# A nanobody on the CinA C-terminal domain: how each loop meets the target

The surface in question is a face of the target, CinA C-terminal domain-containing protein, where an exposed beta strand runs beside helices. The strand offers backbone for pairing, and the helices add greasy patches ringed by charged side chains. The binder is a nanobody that covers this face with all three of its CDR loops.

Both the structures and the binding outcomes described here are computed, with a model judging predicted interfaces; nothing was measured, and whether any of these designs really binds is unknown.

Target sequence: MKELVGIAQQVAAQLMARKQTIAVAESSAGGLISASLLAVPGASAYYLGGAVVYTRDARRVLMDISDEGMKGFRSSSEPYAKLLAEQMRSRFGCDWGLSETGAAGPTGNRYGDAAGHSCMAVAGPASEVMTLETDSNDRFANMQVFAATALKLLLRKLEG

Starting nanobody: QVQLVESGGGLVQPGGSLRLSCAASGSDSDFSIMGWYRQAPGKQRELVAHIFPVGIEIYADSVKGRFTISRDNAKNTVYLQMNSLKPEDTAVYYCNENTKVRIVTDGKTREGTDSWGQGTQVTVSS

Predicted structure:
Amino acid sequence: MKELVGIAQQVAAQLMARKQTIAVAESSAGGLISASLLAVPGASAYYLGGAVVYTRDARRVLMDISDEGMKGFRSSSEPYAKLLAEQMRSRFGCDWGLSETGAAGPTGNRYGDAAGHSCMAVAGPASEVMTLETDSNDRFANMQVFAATALKLLLRKLEG
Amino acid sequence: QVQLVESGGGLVQPGGSLRLSCAASGSDSDFSIMGWYRQAPGKQRELVAHIFPVGIEIYADSVKGRFTISRDNAKNTVYLQMNSLKPEDTAVYYCNENTKVRIVTDGKTREGTDSWGQGTQVTVSS
């Protein structure tokens, strides 16, 4: 957790300096992205909200993404990560959307992705999508790495 | 072009210790996963430990509590401290730098790389 809060402090400093806001959609990271951003004092200045989009129900209810809207997509993919980040940005009317979707393990998912697979996306003034493979089945370690990597991806766009 | 230079292998008695080092050059450390794999004669190469850029460590079950991975970012060097060594730890140990990170910016793709050191022999024998 201290590693995650350290990255989040840098993200927070950048967002505060820019007077910009963020919303987060995360899946296998389990809420660790949001928790890290909220652990920084003054988080209400930049953090508008987040969703843990872990199940099909959560996707429909929390993200307003219908089964028809998923046509041509699958979870744990770069296109889906982009959809999640864009949806959060659009629904909150904020500057940045940040998303994560993957498979923390100990088993892979039904799409053939191995445990330790995750995709992250940044939507906003700059955009980027990323795929990570940890090659590990350690579920909680993977969750932490997924959250840290998503925050690092955003930080790179904020700094550059 | 990541280049990995390993050192520290050798012969040691059961219960002994060794420290492996791996110096990396040309690495992009922002997303680089560094670690150690090992391959015993007649066996598949297996993960020993990973360290992520943010300091999160992952270990194979067989080495937990005995081995410690660490990273010196200033020297771009990764270490494996191996304690309480057993004959079953006998293998060639390979340093790995893995950027299995696919990044797409403005429609342009950067593919990750997978780099390996030459290997260093660790032998645990009476």
């Amino acid at each position: 957790m201290k590693e995650l809060v350290g990255i989040a402090q840098q993200v927070a400093a950048q967002l505060m300096a820019r007077k910009q806001t963020i919303a987060v959609a995360e899946s296998s990271a389990g809420g660790l992205i949001s928790a890290s951003l909220l652990a920084v004092p003054g988080a209400s200045a930049y953090y508008l909200g987040g969703a843990v989009v872990y199940t099909r129900d959560a996707r429909r209810v929390l993200m307003d993404i219908s089964d028809e809207g998923m046509k041509g997509f699958r979870s744990s993919s770069e296109p889906y990560a982009k959809l999640l980040a864009e949806q959060m940005r659009s629904r909150f009317g904020c500057d940045w959307g940040l998303s994560e979707t993957g498979a923390a393990g100990p088993t892979g998912n039904r799409y053939g992705d191995a445990a330790g697979h995750s995709c992250m996306a940044v939507a906003g003034p700059a955009s980027e999508v990323m795929t990570l493979e940890t090659d590990s089945n350690d579920r909680f370690a993977n969750m932490q790495v997924f959250a840290a990597t998503a925050l690092k991806l955003l930080l790179r766009k904020l700094e550059g | 072009q990541v280049q990995l230079v390993e050192s520290g292998g050798g012969l040691v008695q059961p219960g002994g210790s060794l420290r492996l080092s791996c110096a990396a050059s040309g690495s992009d450390s922002d997303f680089s996963i560094m670690g150690w794999y090992r391959q015993a004669p007649g066996k598949q190469r297996e993960l020993v430990a990973h360290i992520f850029p943010v300091g999160i460590e992952i270990y194979a079950d067989s080495v937990k509590g005995r081995f410690t991975i660490s990273r010196d970012n200033a020297k771009n060097t990764v270490y494996l401290q191996m304690n309480s060594l057993k004959p079953e730890d006998t293998a060639v140990y390979y340093c790995n730098e893995n950027t299995k990170v696919r990044i797409v910016t403005d429609g342009k793709t950067r593919e990750g790389t997978d780099s390996w050191g030459q290997g260093t022999q660790v032998t645990v024998s009476s």

Residues are numbered sequentially along each chain, not by an antibody scheme.

In the starting model, CDR3 lay along the target strand. Binder Lys100, Arg102 and Val104 paired through their backbones with target Glu133, Thr131 and Val129. In CDR1, Phe31 sat among target Met130, Thr149, Lys152, Leu153 and Arg156. CDR2 placed Phe52, Val54, Ile56 and Ile58 against target residues including Thr134, Ala141, Val145 and Ala148.

## The CDR1 rim and the CDR3 strand

The first candidate put glutamate in place of Asp30, leucine in place of Met34, glycine in place of Asp106 and asparagine in place of Asp114. The calculation saw essentially no difference, so the lead stayed as it was. Asp30, in CDR1, had a salt bridge with target Arg156, and glutamate kept it, as expected when the negative charge is retained. Positions 34 and 114 had no steady target contact before or after, and position 106 only grazed target Ser127.

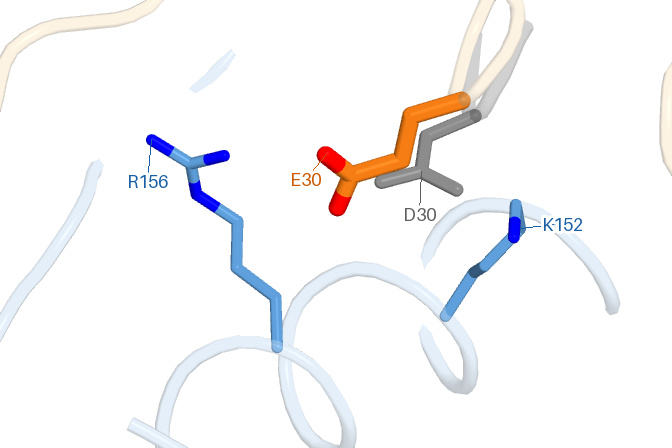
Glutamate in place of Asp30, near target Lys152 and Arg156, with the old side chain gray, the new one orange and target residues blue. These views use one predicted model apiece and draw its polar contacts as dashes; the text goes by what most predictions agree on, which may be fewer bonds.

The next candidate carried arginine in place of Ile33, leucine in place of Ile56, asparagine in place of Arg102 and asparagine in place of Ile103. It was strongly disfavored by the calculation and dropped. In the current lead, Arg102 made a salt bridge with target Glu78, and Ile103 lay against Glu128 and Met130. Asparagine has neither the positive charge nor the greasy bulk, which may have contributed. The model gave no dependable placement for this variant, so its new contacts can't be described or the blame divided.

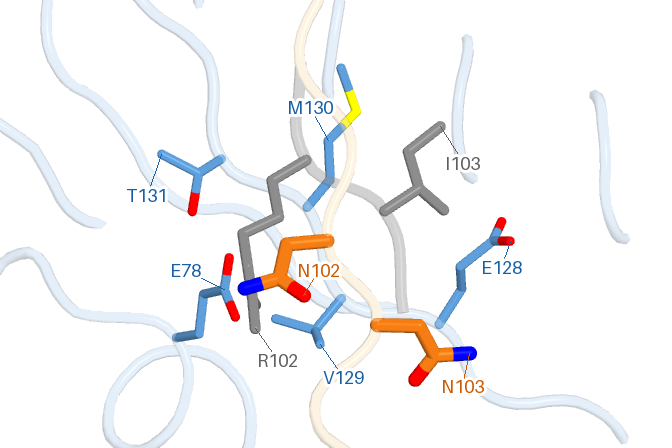
Asparagine in place of Arg102 and of Ile103, laid onto the earlier design's pose, near target Glu78, Glu128, Val129, Met130 and Thr131.

A third candidate combined valine in place of Pro53 with serine in place of Thr105. This pair was favored by the calculation and became the current lead. In CDR3, Thr105 had hydrogen-bonded to target Glu128; Ser105 kept that bond and added one to Lys157. A small hydroxyl side chain seems to suit this polar spot. Val53, in CDR2, had no steady contact, and the Asp30 salt bridge with Arg156 disappeared, so the gain can't be pinned on one mutation.

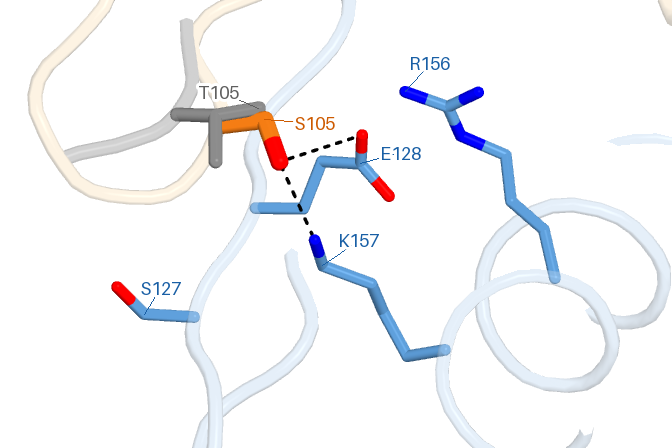
Serine in place of Thr105, near target Ser127, Glu128, Arg156 and Lys157.

## The CDR2 pocket and the charged edge

Next came lysine in place of Ile33, methionine in place of Phe52, threonine in place of Ile56 and glutamate in place of Asp106. The set was disfavored by the calculation and not kept. Lys33 gained a salt bridge with target Asp135 and a side-chain hydrogen bond to the backbone of Thr134. In CDR2, however, Met52 lost Phe52's contact with Thr134, while Thr56 gave up Glu3, Gln144 and Val145 for Ala141 alone. The likeliest reading is that the new polar contacts did not repay the lost hydrophobic cover.

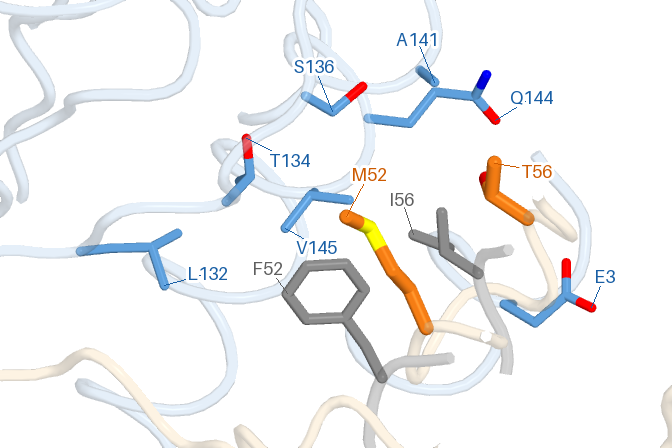
Threonine in place of Ile56 and methionine in place of Phe52, near target Glu3, Leu132, Thr134, Ser136, Ala141, Gln144 and Val145.

The following candidate had glutamate in place of Asp30, tyrosine in place of Phe52, alanine in place of Val54 and glutamate in place of Arg110. The calculation favored it, and all four mutations were carried forward. Arg110, in CDR3, had sat near target Arg156, like charge facing like; Glu110 formed a salt bridge with it instead. Glu30 also reached Arg156, and its backbone hydrogen-bonded to Lys152. Tyr52 kept Val145 and gained a hydrogen bond to Thr149, while Ala54 only skimmed Glu3, Ile7 and Ala148. Reversing the charge beside Arg156 is a plausible contributor, though the mutations were not separated.

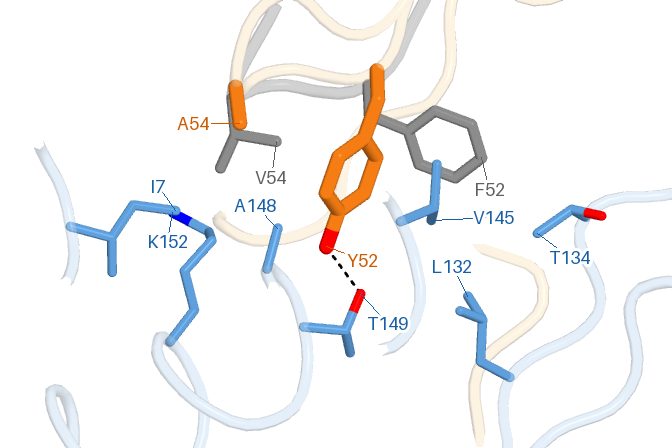
Tyrosine in place of Phe52 and alanine in place of Val54, near target Ile7, Leu132, Thr134, Val145, Ala148, Thr149 and Lys152.

## The middle of CDR3

Tryptophan in place of Ile103 and glutamine in place of Ser105 were tried together, and the calculation strongly disfavored them. The current lead was unchanged. Trp103 actually touched more of the target, adding Glu128 and Leu153 to Met130 and Arg156. But Val104 lost its packing on Val129, and the salt bridges from Asp106 to Lys157 and from Glu110 to Arg156 vanished. The larger side chains may have disturbed their neighbors.

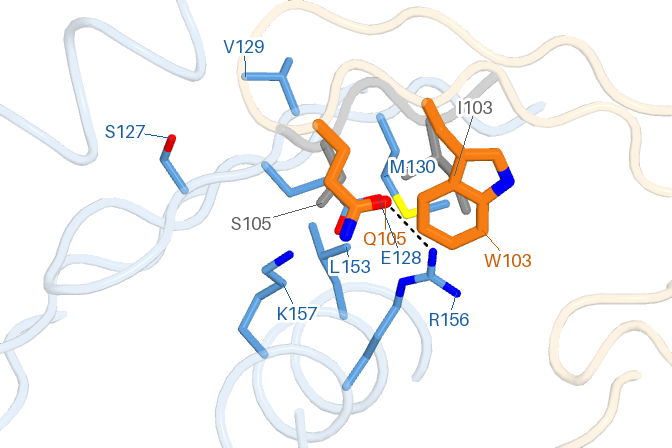
Tryptophan in place of Ile103 and glutamine in place of Ser105, near target Ser127, Glu128, Val129, Met130, Leu153, Arg156 and Lys157.

The same two positions then received valine in place of Ile103 and leucine in place of Ser105. Again the result was heavily disfavored by the calculation, and the lead stood. Val103 swapped Met130 and Arg156 for Glu128, and Leu105 could not make the serine's hydrogen bonds to Glu128 and Lys157. Putting a greasy side chain between charged residues probably cost something, but the two changes can't be told apart.

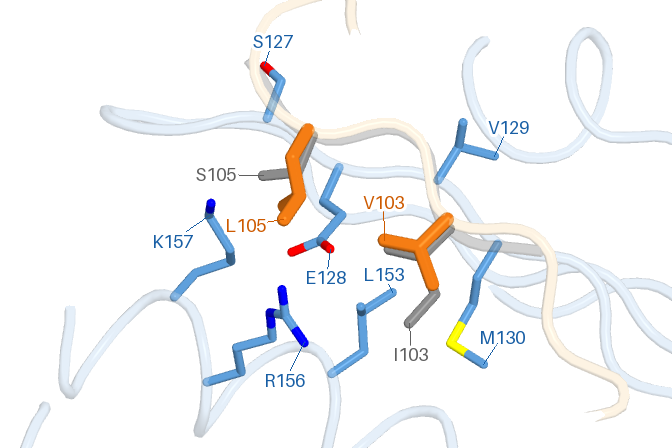
Valine in place of Ile103 and leucine in place of Ser105, near target Ser127, Glu128, Val129, Met130, Leu153, Arg156 and Lys157.

## The CDR1 aromatic and its surroundings

Another candidate brought tyrosine in place of Glu30, threonine in place of Phe31, lysine in place of Ala54 and aspartate in place of Glu110. It fared far worse in the calculation and was set aside. Phe31 had been lying against target Met130, Thr149, Lys152 and Arg156, and threonine is much too small to fill that space. That is a reasonable suspect, but no reliable pose emerged and three other positions had changed.

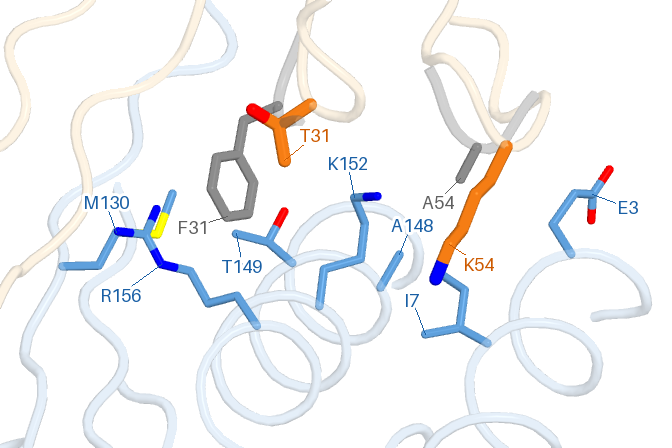
Threonine in place of Phe31 and lysine in place of Ala54, laid onto the earlier design's pose, near target Glu3, Ile7, Met130, Ala148, Thr149, Lys152 and Arg156.

Then came glutamine in place of Glu30, serine in place of Phe31, asparagine in place of Tyr59 and aspartate in place of Ser105. This was also strongly disfavored by the calculation, leaving the lead in place. Serine, like threonine, lacks the aromatic bulk of Phe31, and Asp105 would have put a negative charge near target Glu128. Either could have hurt, though the model again settled on no trustworthy pose.

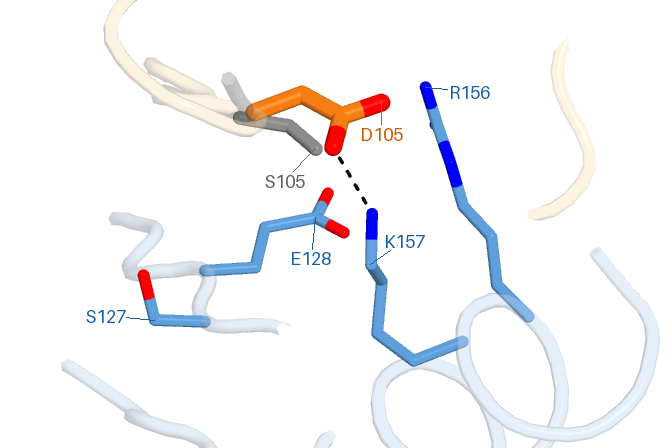
Aspartate in place of Ser105, near target Ser127, Glu128, Arg156 and Lys157.

## The CDR3 stem and the outer edge of CDR2

Valine in place of Thr109 was tested alone, and the calculation was indifferent to it; the lead did not change. Residue 109 had no steady contact with the target in either form. The hydrogen bond from Ser105 to Glu128 was lost in this model, yet the predicted outcome hardly moved.

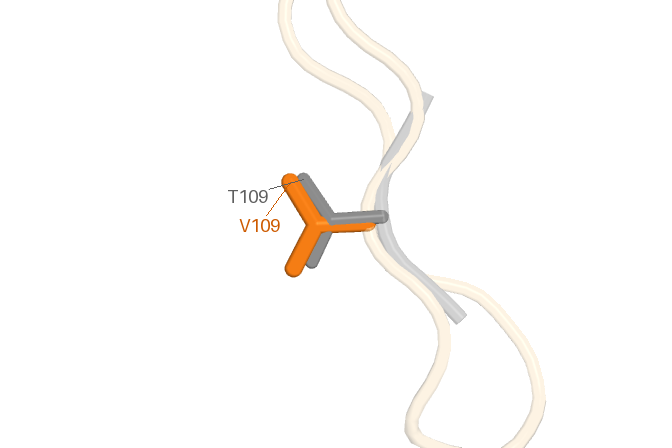
Valine in place of Thr109, with no target residue close enough to be drawn.

Threonine in place of Ile58, also tested alone, was favored by the calculation and joined the current lead. Ile58, in CDR2, had rested on target Ser136; Thr58 sat against Asp138 instead. A smaller, more polar side chain plausibly suits this polar edge better than isoleucine. Ile56 gained contact with Ala141, while binder Lys64 lost its salt bridge with Asp138. With only one mutation, the predicted gain belongs to this change.

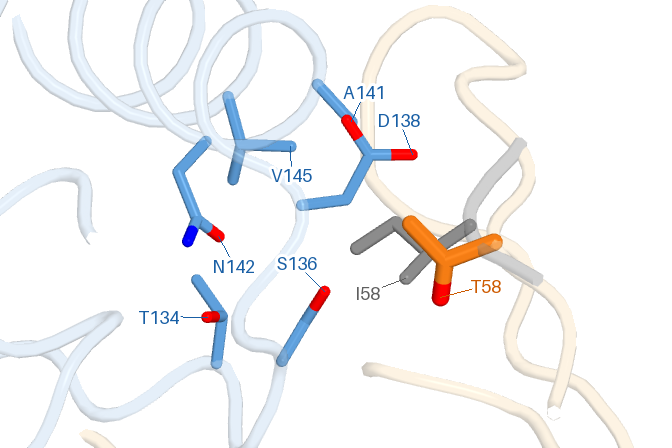
Threonine in place of Ile58, near target Thr134, Ser136, Asp138, Ala141, Asn142 and Val145.

The next set was aspartate in place of Gly55, valine in place of Ile56, lysine in place of Asn98 and serine in place of Thr113. It was favored by the calculation and carried forward whole. Val56 kept target Ala141 and Val145 but released Gln144, and Val53 now lay on Val145. Asp106 gained hydrogen bonds with Ser127. Asp55 ended up near Glu3, a like-charge pairing that does not look helpful, and Lys98 just brushed Asp135. The contacts don't show which mutation mattered.

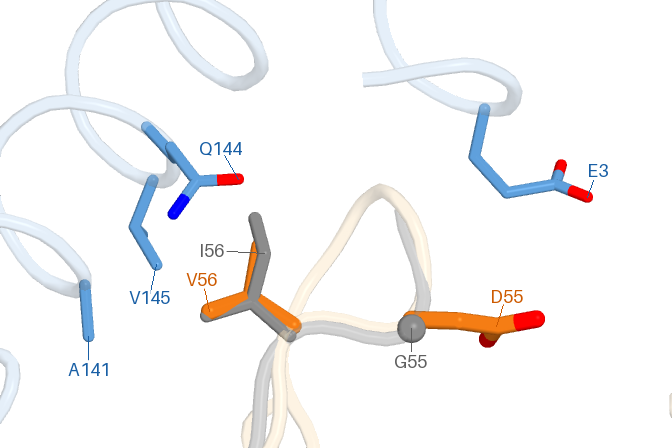
Valine in place of Ile56 and aspartate in place of Gly55, near target Glu3, Ala141, Gln144 and Val145.

## CDR3 along the target strand

One candidate placed arginine in place of Thr58, lysine in place of Arg102, tyrosine in place of Ile103 and lysine in place of Asp106. The calculation strongly disfavored it, and the lead was retained. Lys102 kept the backbone pairing with Thr131 but lost the salt bridge with Glu78. Lys106 lost every steady contact Asp106 had made, including the salt bridge with Lys157, where a positive charge would be repelled. Tyr103 and Arg58 each gained a hydrogen bond, to Arg156 and to the backbone of Asp135, evidently without rescuing the design.

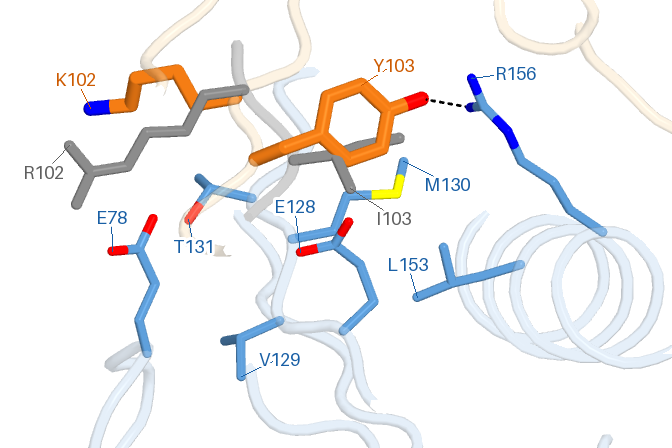
Tyrosine in place of Ile103 and lysine in place of Arg102, near target Glu78, Glu128, Val129, Met130, Thr131, Leu153 and Arg156.

Serine in place of Thr99 came together with isoleucine in place of Val101. To the calculation this was roughly a tie, so the lead remained. Position 99 had no steady contact either way. Ile101 gave up Val101's backbone pairing with Thr131 and its packing on Thr131 and Glu133, and touched Met130 instead. Asp106 lost its bonds to Ser127, while Lys100 gained contact with Glu133 and Asp135, so gains and losses may have offset each other.

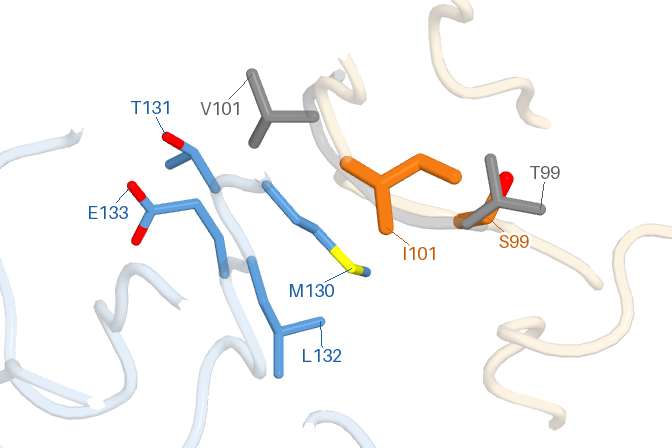
Isoleucine in place of Val101 and serine in place of Thr99, near target Met130, Thr131, Leu132 and Glu133.

Leucine in place of Glu30, leucine in place of Ile33, glycine in place of Arg102 and alanine in place of Val104 made up the following candidate. It was disfavored by a wide margin in the calculation and rejected. Gly102 lost both the salt bridge with Glu78 and the backbone pairing with Thr131, and Ala104 lost its pairing with Val129. Smaller side chains here probably held the strand less well, though the CDR1 mutations may have added to the damage.

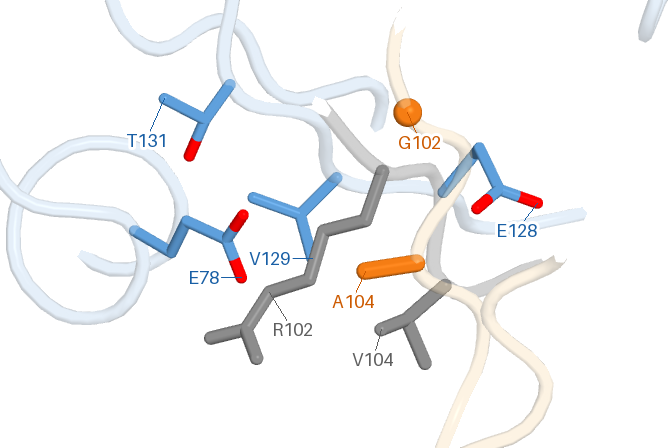
Alanine in place of Val104 and glycine in place of Arg102, near target Glu78, Glu128, Val129 and Thr131.

## All three loops at once

The next candidate had lysine in place of Phe31, valine in place of Ile33, lysine in place of Val104 and arginine in place of Asp106. It was strongly disfavored by the calculation, and the lead held. Lys31 would have set a positive charge near target Lys152 and Arg156, and Arg106 would have done so near Lys157. Repulsion is a fair inference, but without a dependable pose it remains only that.

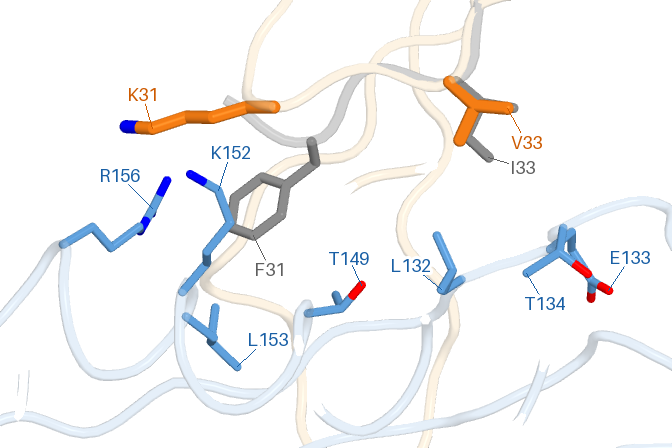
Lysine in place of Phe31 and valine in place of Ile33, laid onto the earlier design's pose, near target Leu132, Glu133, Thr134, Thr149, Lys152, Leu153 and Arg156.

Tyrosine in place of Val53, tyrosine in place of Val56, arginine in place of Lys100 and arginine in place of Ser105 were also combined. The calculation strongly disfavored them, and the lead was kept. The tyrosines found contacts of their own, including a hydrogen bond from Tyr53 to Thr149, and Arg100 paired with Glu133. Arg105, though, faced target Arg156 with like charge and lost the serine's bond to Lys157, a likely part of the problem.

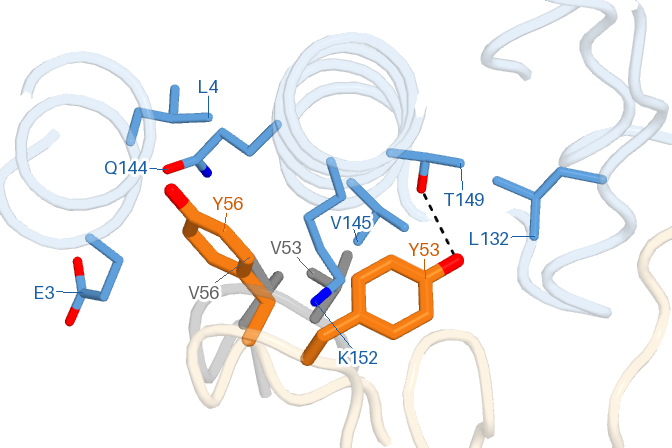
Tyrosine in place of Val53 and of Val56, near target Glu3, Leu4, Leu132, Gln144, Val145, Thr149 and Lys152.

## What this target wants from a binder

The best design overall was the lead set by the candidate with Asp55, Val56, Lys98 and Ser113, built on the earlier accepted mutations. Its predicted binding was far better than the start's.

Final nanobody: QVQLVESGGGLVQPGGSLRLSCAASGSDSEFSIMGWYRQAPGKQRELVAHIYVADVETYADSVKGRFTISRDNAKNTVYLQMNSLKPEDTAVYYCNEKTKVRIVSDGKTEEGSDSWGQGTQVTVSS

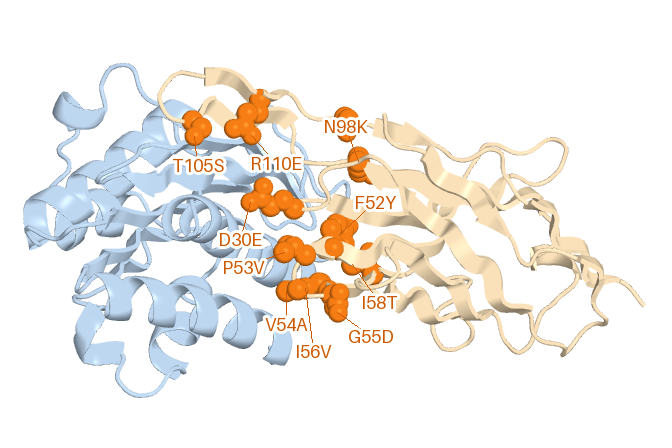
The whole final complex, with the target pale blue, the binder pale orange and the side chains that differ from the start shown as orange spheres.

The predictions favor a CDR3 that pairs with the target strand through residues 101, 102 and 104. Arg102 also answers Glu78, and every replacement tried there came in a strongly disfavored set. So did every replacement of Ile103, larger or smaller, which argues for keeping isoleucine. At 105, serine did well where glutamine, leucine, aspartate and arginine appeared in failing sets, so small and polar is the safer choice.

In CDR1, Phe31 looks like an aromatic anchor: threonine, serine and lysine all arrived in strongly disfavored candidates. In CDR2, the predictions favor tyrosine at 52 and modest hydrophobic residues at 53 and 56. Threonine at 58 has the clearest support, having been tested alone.

Charge needs care. Target Lys152, Arg156 and Lys157 favor acidic neighbors, such as Glu30, Glu110 and Asp106, and extra positive charge there is best avoided. Most of these mutations were tested in groups, so apart from Thr58 and the neutral Val109, each lesson is a well-supported suspicion rather than an isolated effect.